The target, a YhcH/YjgK/YiaL family protein from Anaerobacterium chartisolvens: MDKIENAHLYYGMGERIAAGLKFLQQGNMAGMECGRYEIDGCEVYAVVSAYKSQIDEKALFEAHRNYIDIQYIAGGCERIGAAHIGLLKEAKEYDEANDFMLYEGTGDFFVAGQGTFAIFWPHDAHMPGMAEGKPQDVKKVVVKVRV

The starting design, a 70-residue minibinder: RRRRRRSRREITEEEKEELIKELEGYRQTPGFDVYYRELPSGRREFYIFTFENGRWYLEWEEDEEERRRR

The target's site spans strands and loops. Val47, Leu60, Phe100, Leu102 and Val142 offer nonpolar surface, while Asp56, Glu62, Glu93, Asp95 and Glu104 bring negative charge and Lys58 positive charge. Nothing here is measured; every structure and outcome is a prediction. Replacements are always in the binder and are made on the running best, initially the starting design.

Binder Arg27 pairs with target Glu62 and touches Pro128, Pro30 rests on target Val47 and Val142, and Ile48 meets target Phe100. Does p.Arg27Glu + p.Pro30Tyr + p.Ile48Met strengthen or weaken the complex? It weakens the predicted complex greatly, and no reliable pose emerges. An acid facing target Glu62, or a bulky ring against the valines, could be responsible.

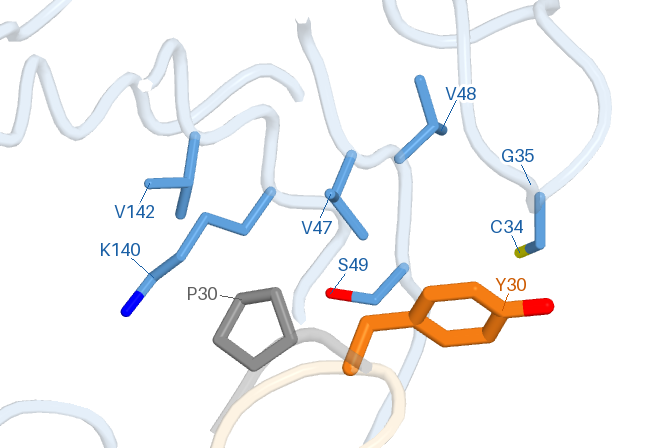
Here p.Pro30Tyr is laid onto the earlier pose near target Val47 and Val142, with the old side chain gray, the new orange and target residues blue. Dashes in these pictures mark polar contacts in a single prediction; the description keeps to bonds found in a majority of the models.

Beside that same arginine, binder Gln28 grazes target Tyr51 and Lys52. How, does p.Arg27Phe + p.Gln28His change binding? It leaves predicted binding much as it is, so neither replacement is kept. Phe27 lies against target Leu102 and His28 against target Tyr51, perhaps offsetting the lost salt bridge.

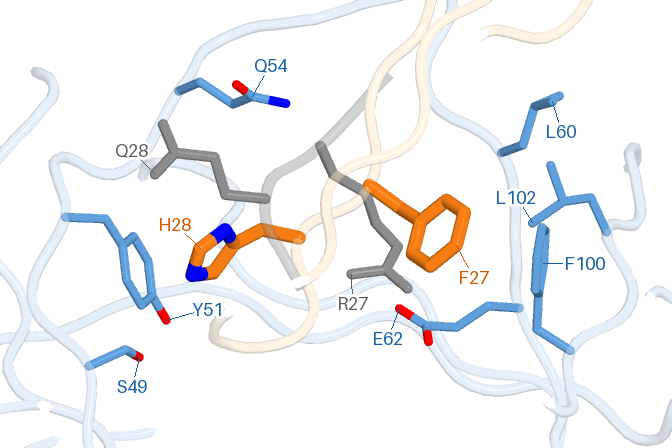
The p.Arg27Phe + p.Gln28His pair appears with target Tyr51, Glu62 and Leu102.

Binder Tyr26 hydrogen-bonds to target Asp56 and Glu62 and covers Ala59, Leu60 and Leu102; binder Arg55 and Tyr57 make no lasting contact. Would you say p.Tyr26Pro + p.Arg55Lys + p.Tyr57Phe binds more tightly or more loosely than the running best? Neither; it is predicted to bind about as well, and is set aside. Pro26 settles against target Gln54 and Asp56, suggesting that the tyrosine is dispensable.

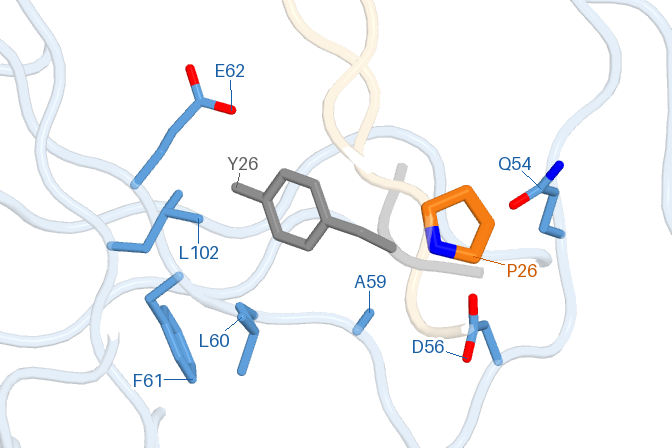
Target Gln54, Asp56 and Leu60 accompany p.Tyr26Pro.

Binder Arg27 and Ile48 hold target Glu62 and Phe100, while binder Glu59 hydrogen-bonds to target Asn98 near Asp95. Which better describes p.Arg27Trp + p.Ile48Leu + p.Glu59Ala, a stronger binder or a weaker one? A far weaker one in the prediction, with no dependable pose. Losing polar links on separate strands may matter, as may tryptophan's bulk.

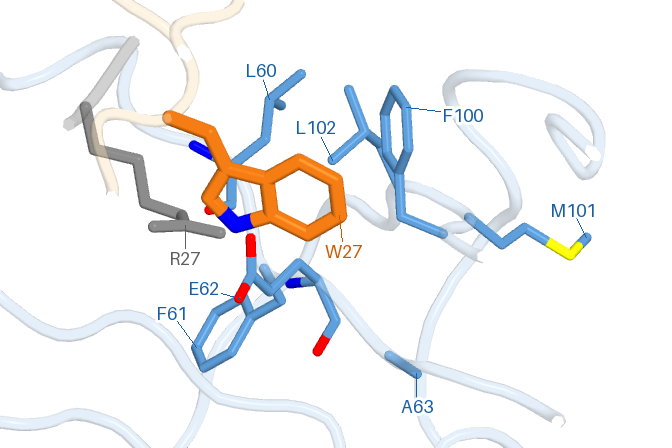
Laid onto the earlier pose, p.Arg27Trp appears with target Leu60, Glu62 and Phe100.

Binder Arg27 and Thr29 both engage target Glu62, the threonine by a hydrogen bond. Does p.Arg27Asn + p.Thr29Leu outperform the running best? No, it is predicted to underperform badly and cannot be placed with confidence. Perhaps the glutamate loses both partners without compensation.

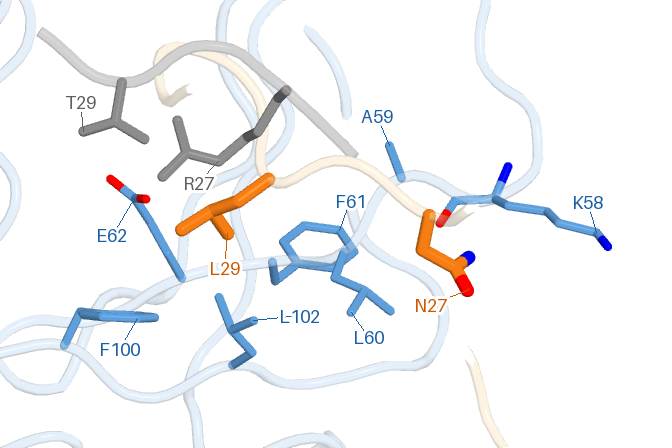
The p.Arg27Asn + p.Thr29Leu pair is overlaid on the earlier pose near target Glu62 and Phe100.

On the binder's fourth strand, Arg44 pairs with target Glu104, and Phe46 nestles against target Leu60, Lys92 and Leu102. Does p.Arg44Ala + p.Phe46Tyr strengthen or weaken the complex? It weakens the modelled complex, leaving the pose uncertain. Plausible costs are the missing salt bridge and a hydroxyl pushed into largely nonpolar surroundings.

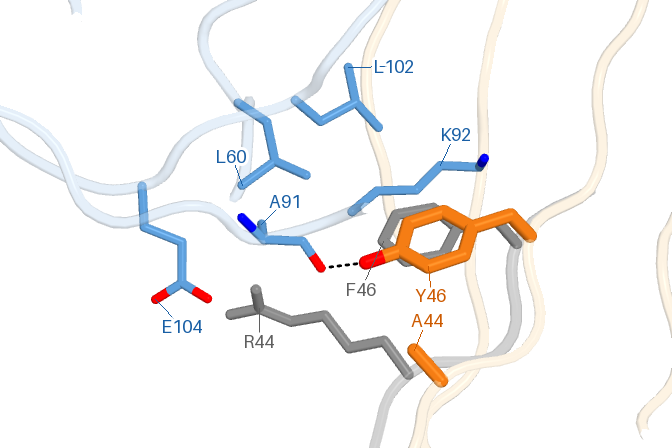
Target Leu60, Leu102 and Glu104 are drawn with p.Arg44Ala + p.Phe46Tyr.

Binder Phe32 leans on target Phe100, and Arg44 still bridges to target Glu104. What, briefly, does p.Phe32Leu + p.Arg44Glu do to binding? It sharply erodes predicted binding, and no trustworthy pose results. The reversed charge probably repels target Glu104, and leucine may substitute poorly for a ring.

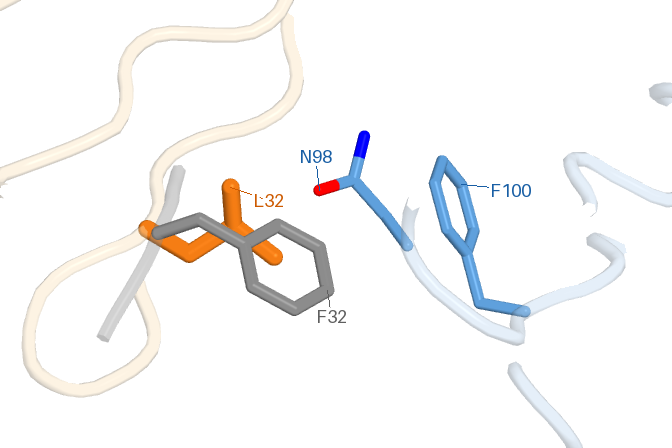
Overlaid on the earlier pose, p.Phe32Leu sits by target Asn98 and Phe100.

Binder Tyr26 and Thr29 hydrogen-bond to target Glu62, while binder Tyr36 touches target Leu60 and bonds to the backbone of Lys58. Can you tell me whether p.Tyr26Pro + p.Thr29Leu + p.Tyr36Arg binds more tightly or more loosely? More tightly, by prediction, and it becomes the running best.

Pro26 makes a backbone hydrogen bond to target Gln54, and Leu29 contacts target Glu62 and Phe100. Arg36 keeps the bond to target Lys58 and adds a salt bridge to Asp56, though binder Glu24 loses its packing against that lysine. Pro26 and Leu29 each appear in earlier designs that bring no gain, so the new charge pair is a tempting explanation, but no design isolates it.

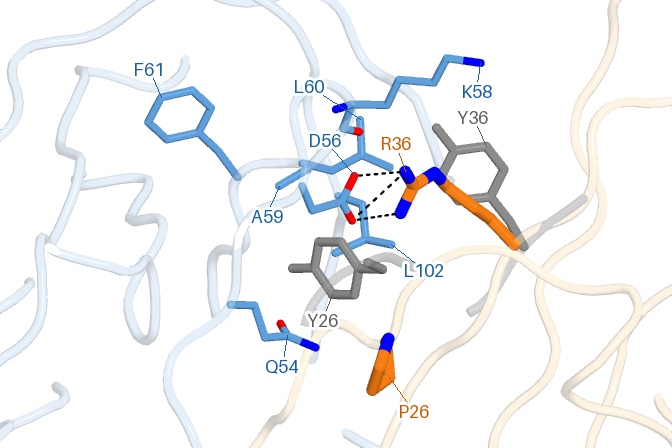
The p.Tyr26Pro + p.Tyr36Arg replacements appear with target Gln54, Asp56 and Lys58.

Binder Arg27 now bonds to the backbones of target Leu60 and Pro128 besides pairing with Glu62. Binder Glu59 and Glu61 sit near like charges, target Asp95 and Glu93. Is p.Arg27Met + p.Glu59Ile + p.Glu61Gln a stronger binder or a weaker one? A much weaker one, as computed, without a convincing pose. Any relief of repulsion seems outweighed by losing the arginine's bonds and Glu59's bond to target Asn98.

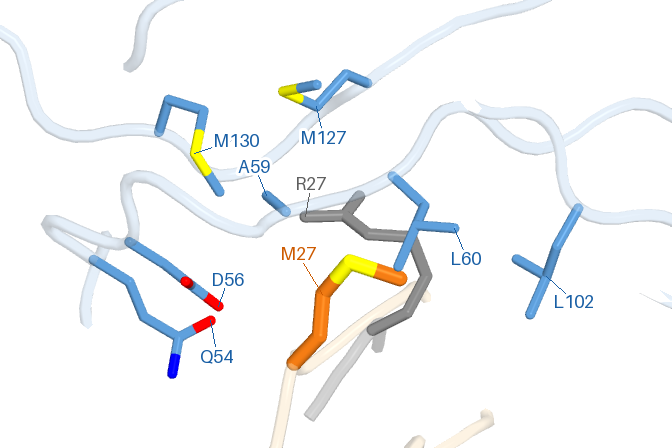
Here p.Arg27Met is shown with target Leu60, Leu102 and Met127.

Binder Phe32 touches target Asn98 and Phe100, and Glu61 remains near target Glu93. Does p.Phe32Tyr + p.Glu61Tyr outperform the running best? No, its predicted binding falls far short. Tyr32 adds a hydrogen bond to the backbone of target Asn98, and Tyr61 bonds to target Asp95. However, binder Arg6 loses its salt bridge to that aspartate, and binder Arg27 its bond to target Pro128. The new contacts may displace more useful ones.

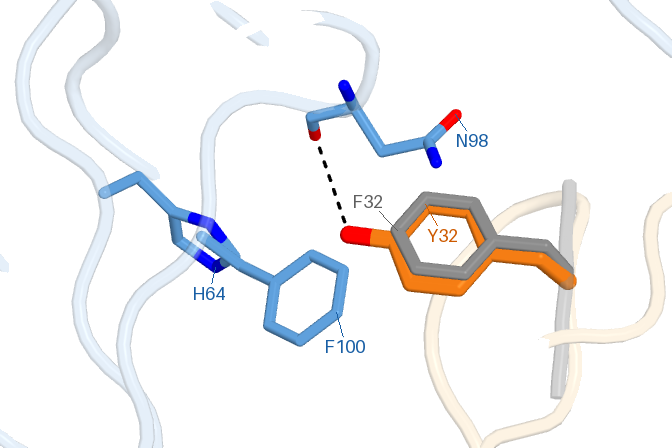
Target His64, Asn98 and Phe100 frame p.Phe32Tyr.

Recall that binder Arg27, Phe32 and Glu59 engage target Glu62, Phe100 and Asn98, respectively. Does p.Arg27Val + p.Phe32Tyr + p.Glu59His strengthen or weaken the complex? It is predicted to weaken it severely. Val27 touches target Leu102 and Tyr32 again bonds to target Asn98, but His59 finds no steady partner. Binder Pro30 and Ile48 also slip off target Val142 and Phe100, suggesting a wider disturbance of the fit.

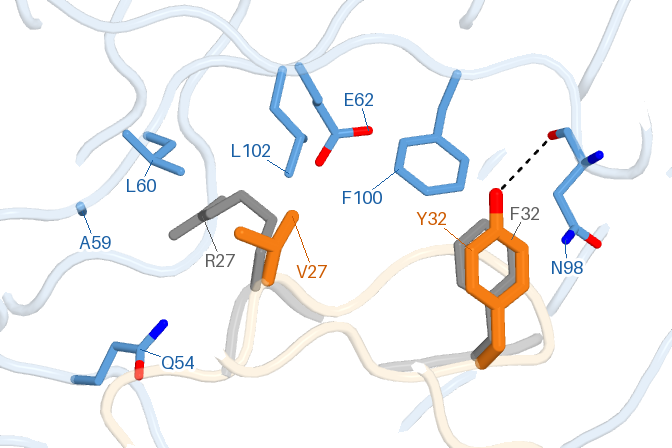
The p.Arg27Val + p.Phe32Tyr replacements are drawn with target Glu62, Asn98 and Leu102.

Binder Glu24 and Arg44 form salt bridges with target Lys58 and Glu104. How would you sum up the effect of p.Glu24Gln + p.Arg44Ser? It erodes computed binding heavily. Neither new side chain holds on to the target, and binder Arg36 loses its bridge to target Asp56. These charge pairs may help position one another.

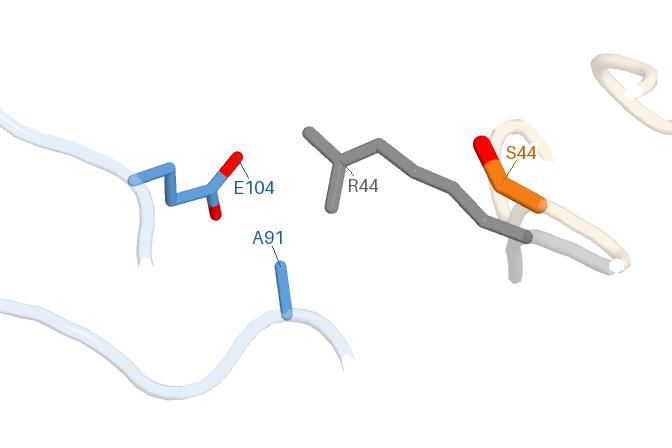
Target Ala91 and Glu104 appear beside p.Arg44Ser.

Binder Leu29, Phe32 and Val34 all meet target Phe100. Would you expect p.Leu29Lys + p.Phe32Trp + p.Val34Phe to bind more tightly or more loosely? Far more loosely, the prediction says, and it offers no secure pose. Larger rings and a new charge probably overcrowd or disrupt this nonpolar cluster.

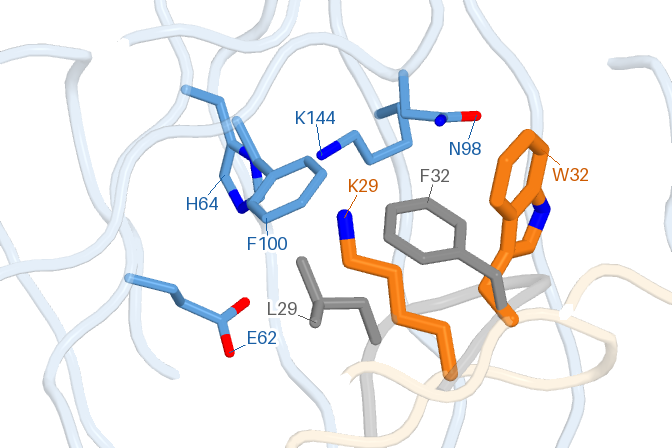
Laid onto the earlier pose, p.Leu29Lys + p.Phe32Trp appears with target Glu62, Asn98 and Phe100.

Binder Arg27 bonds to target Leu60, Glu62 and Pro128, and Leu29 lies against target Glu62 and Phe100. Which describes p.Arg27Ala + p.Leu29Ile, stronger or weaker? Neither; predicted binding is roughly equivalent, and the running best stays. Ile29 preserves the leucine's contacts, while Ala27 makes no lasting ones. The contacts do not explain why losing the arginine costs so little.

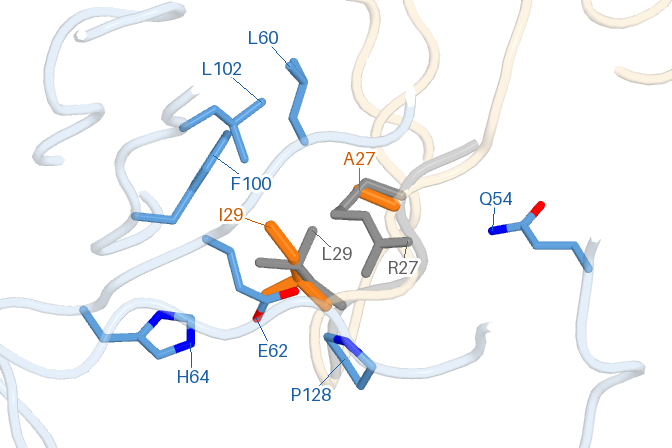
Target Glu62, Phe100 and Pro128 accompany p.Arg27Ala + p.Leu29Ile.

Binder Glu24 pairs with target Lys58, and Phe32 rests on target Asn98 and Phe100. Does p.Glu24Arg + p.Phe32Trp outperform the running best? No, it underperforms in the prediction. Trp32 keeps the same neighbours but Arg24 has no stable partner, so the lost salt bridge is a likely cause, although the larger ring may contribute.

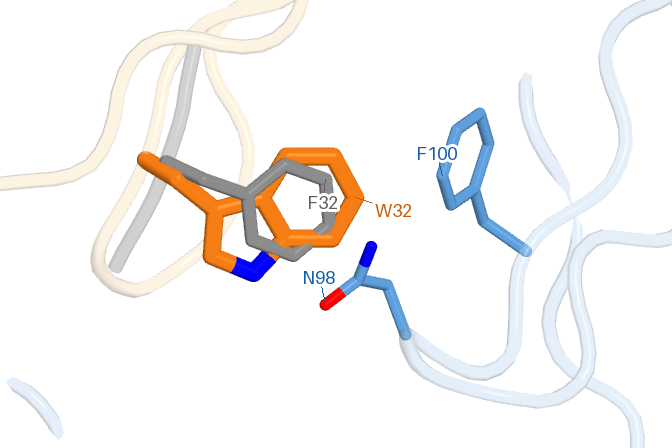
Here p.Phe32Trp appears beside target Asn98 and Phe100.

Binder Thr50, on the fourth strand, and Asp63, in a loop, have no persistent contact with the target. Does p.Thr50Met + p.Asp63Thr strengthen or weaken the complex? It strengthens the predicted complex, and both replacements are kept. Met50 only brushes target Asn98 and Thr63 stays unengaged, so contacts explain little. Removing a negative charge might help against an acidic site.

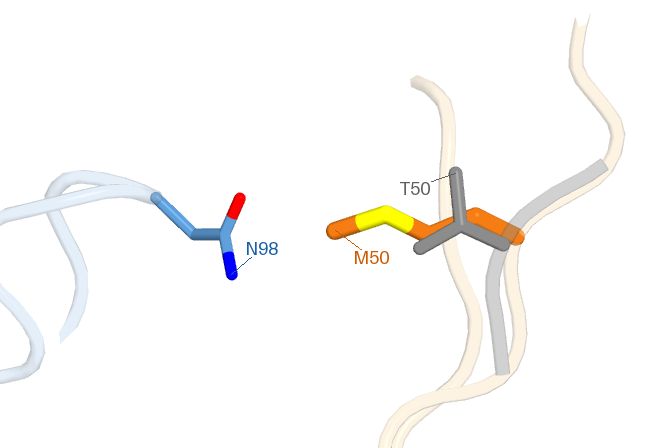
Target Asn98 is shown with p.Thr50Met.

The best design overall carries p.Tyr26Pro + p.Thr29Leu + p.Tyr36Arg + p.Thr50Met + p.Asp63Thr. It is predicted to bind far better than the starting design, with a confidently modelled interface.

Its sequence: RRRRRRSRREITEEEKEELIKELEGPRQLPGFDVYRRELPSGRREFYIFMFENGRWYLEWEETEEERRRR

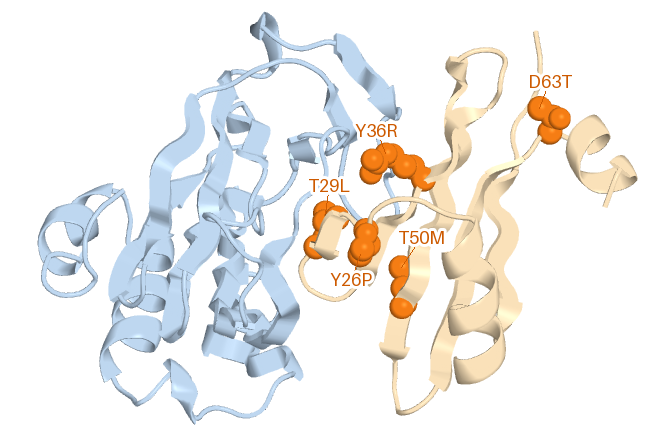
The whole final complex shows the target in pale blue, the binder in pale orange and the replaced side chains as orange spheres.

So what does this target want? The predictions favor nonpolar binder side chains around target Phe100: leucine or isoleucine at 29, with Phe32, Val34 and Ile48. Binder Pro30 covers target Val47 and Val142, and binder Phe46 covers target Leu60 and Leu102. Around these, they favor complementary charges, with binder Arg6, Glu24, Arg36 and Arg44 facing target Asp95, Lys58, Asp56 and Glu104, and hydrogen bonds from binder Pro26 and Glu59 to target Gln54 and Asn98. Binder Arg27 is well connected, yet designs with alanine or phenylalanine there hold level.

The predictions disfavor crowding the cluster around target Phe100, neutralizing or reversing the charges at binder positions 24 and 44, and replacing binder Glu59 or Glu61 merely because like charges lie nearby. Every design that replaces binder Phe32 also fares worse. Since the replacements always come in groups, each of these preferences remains an inference.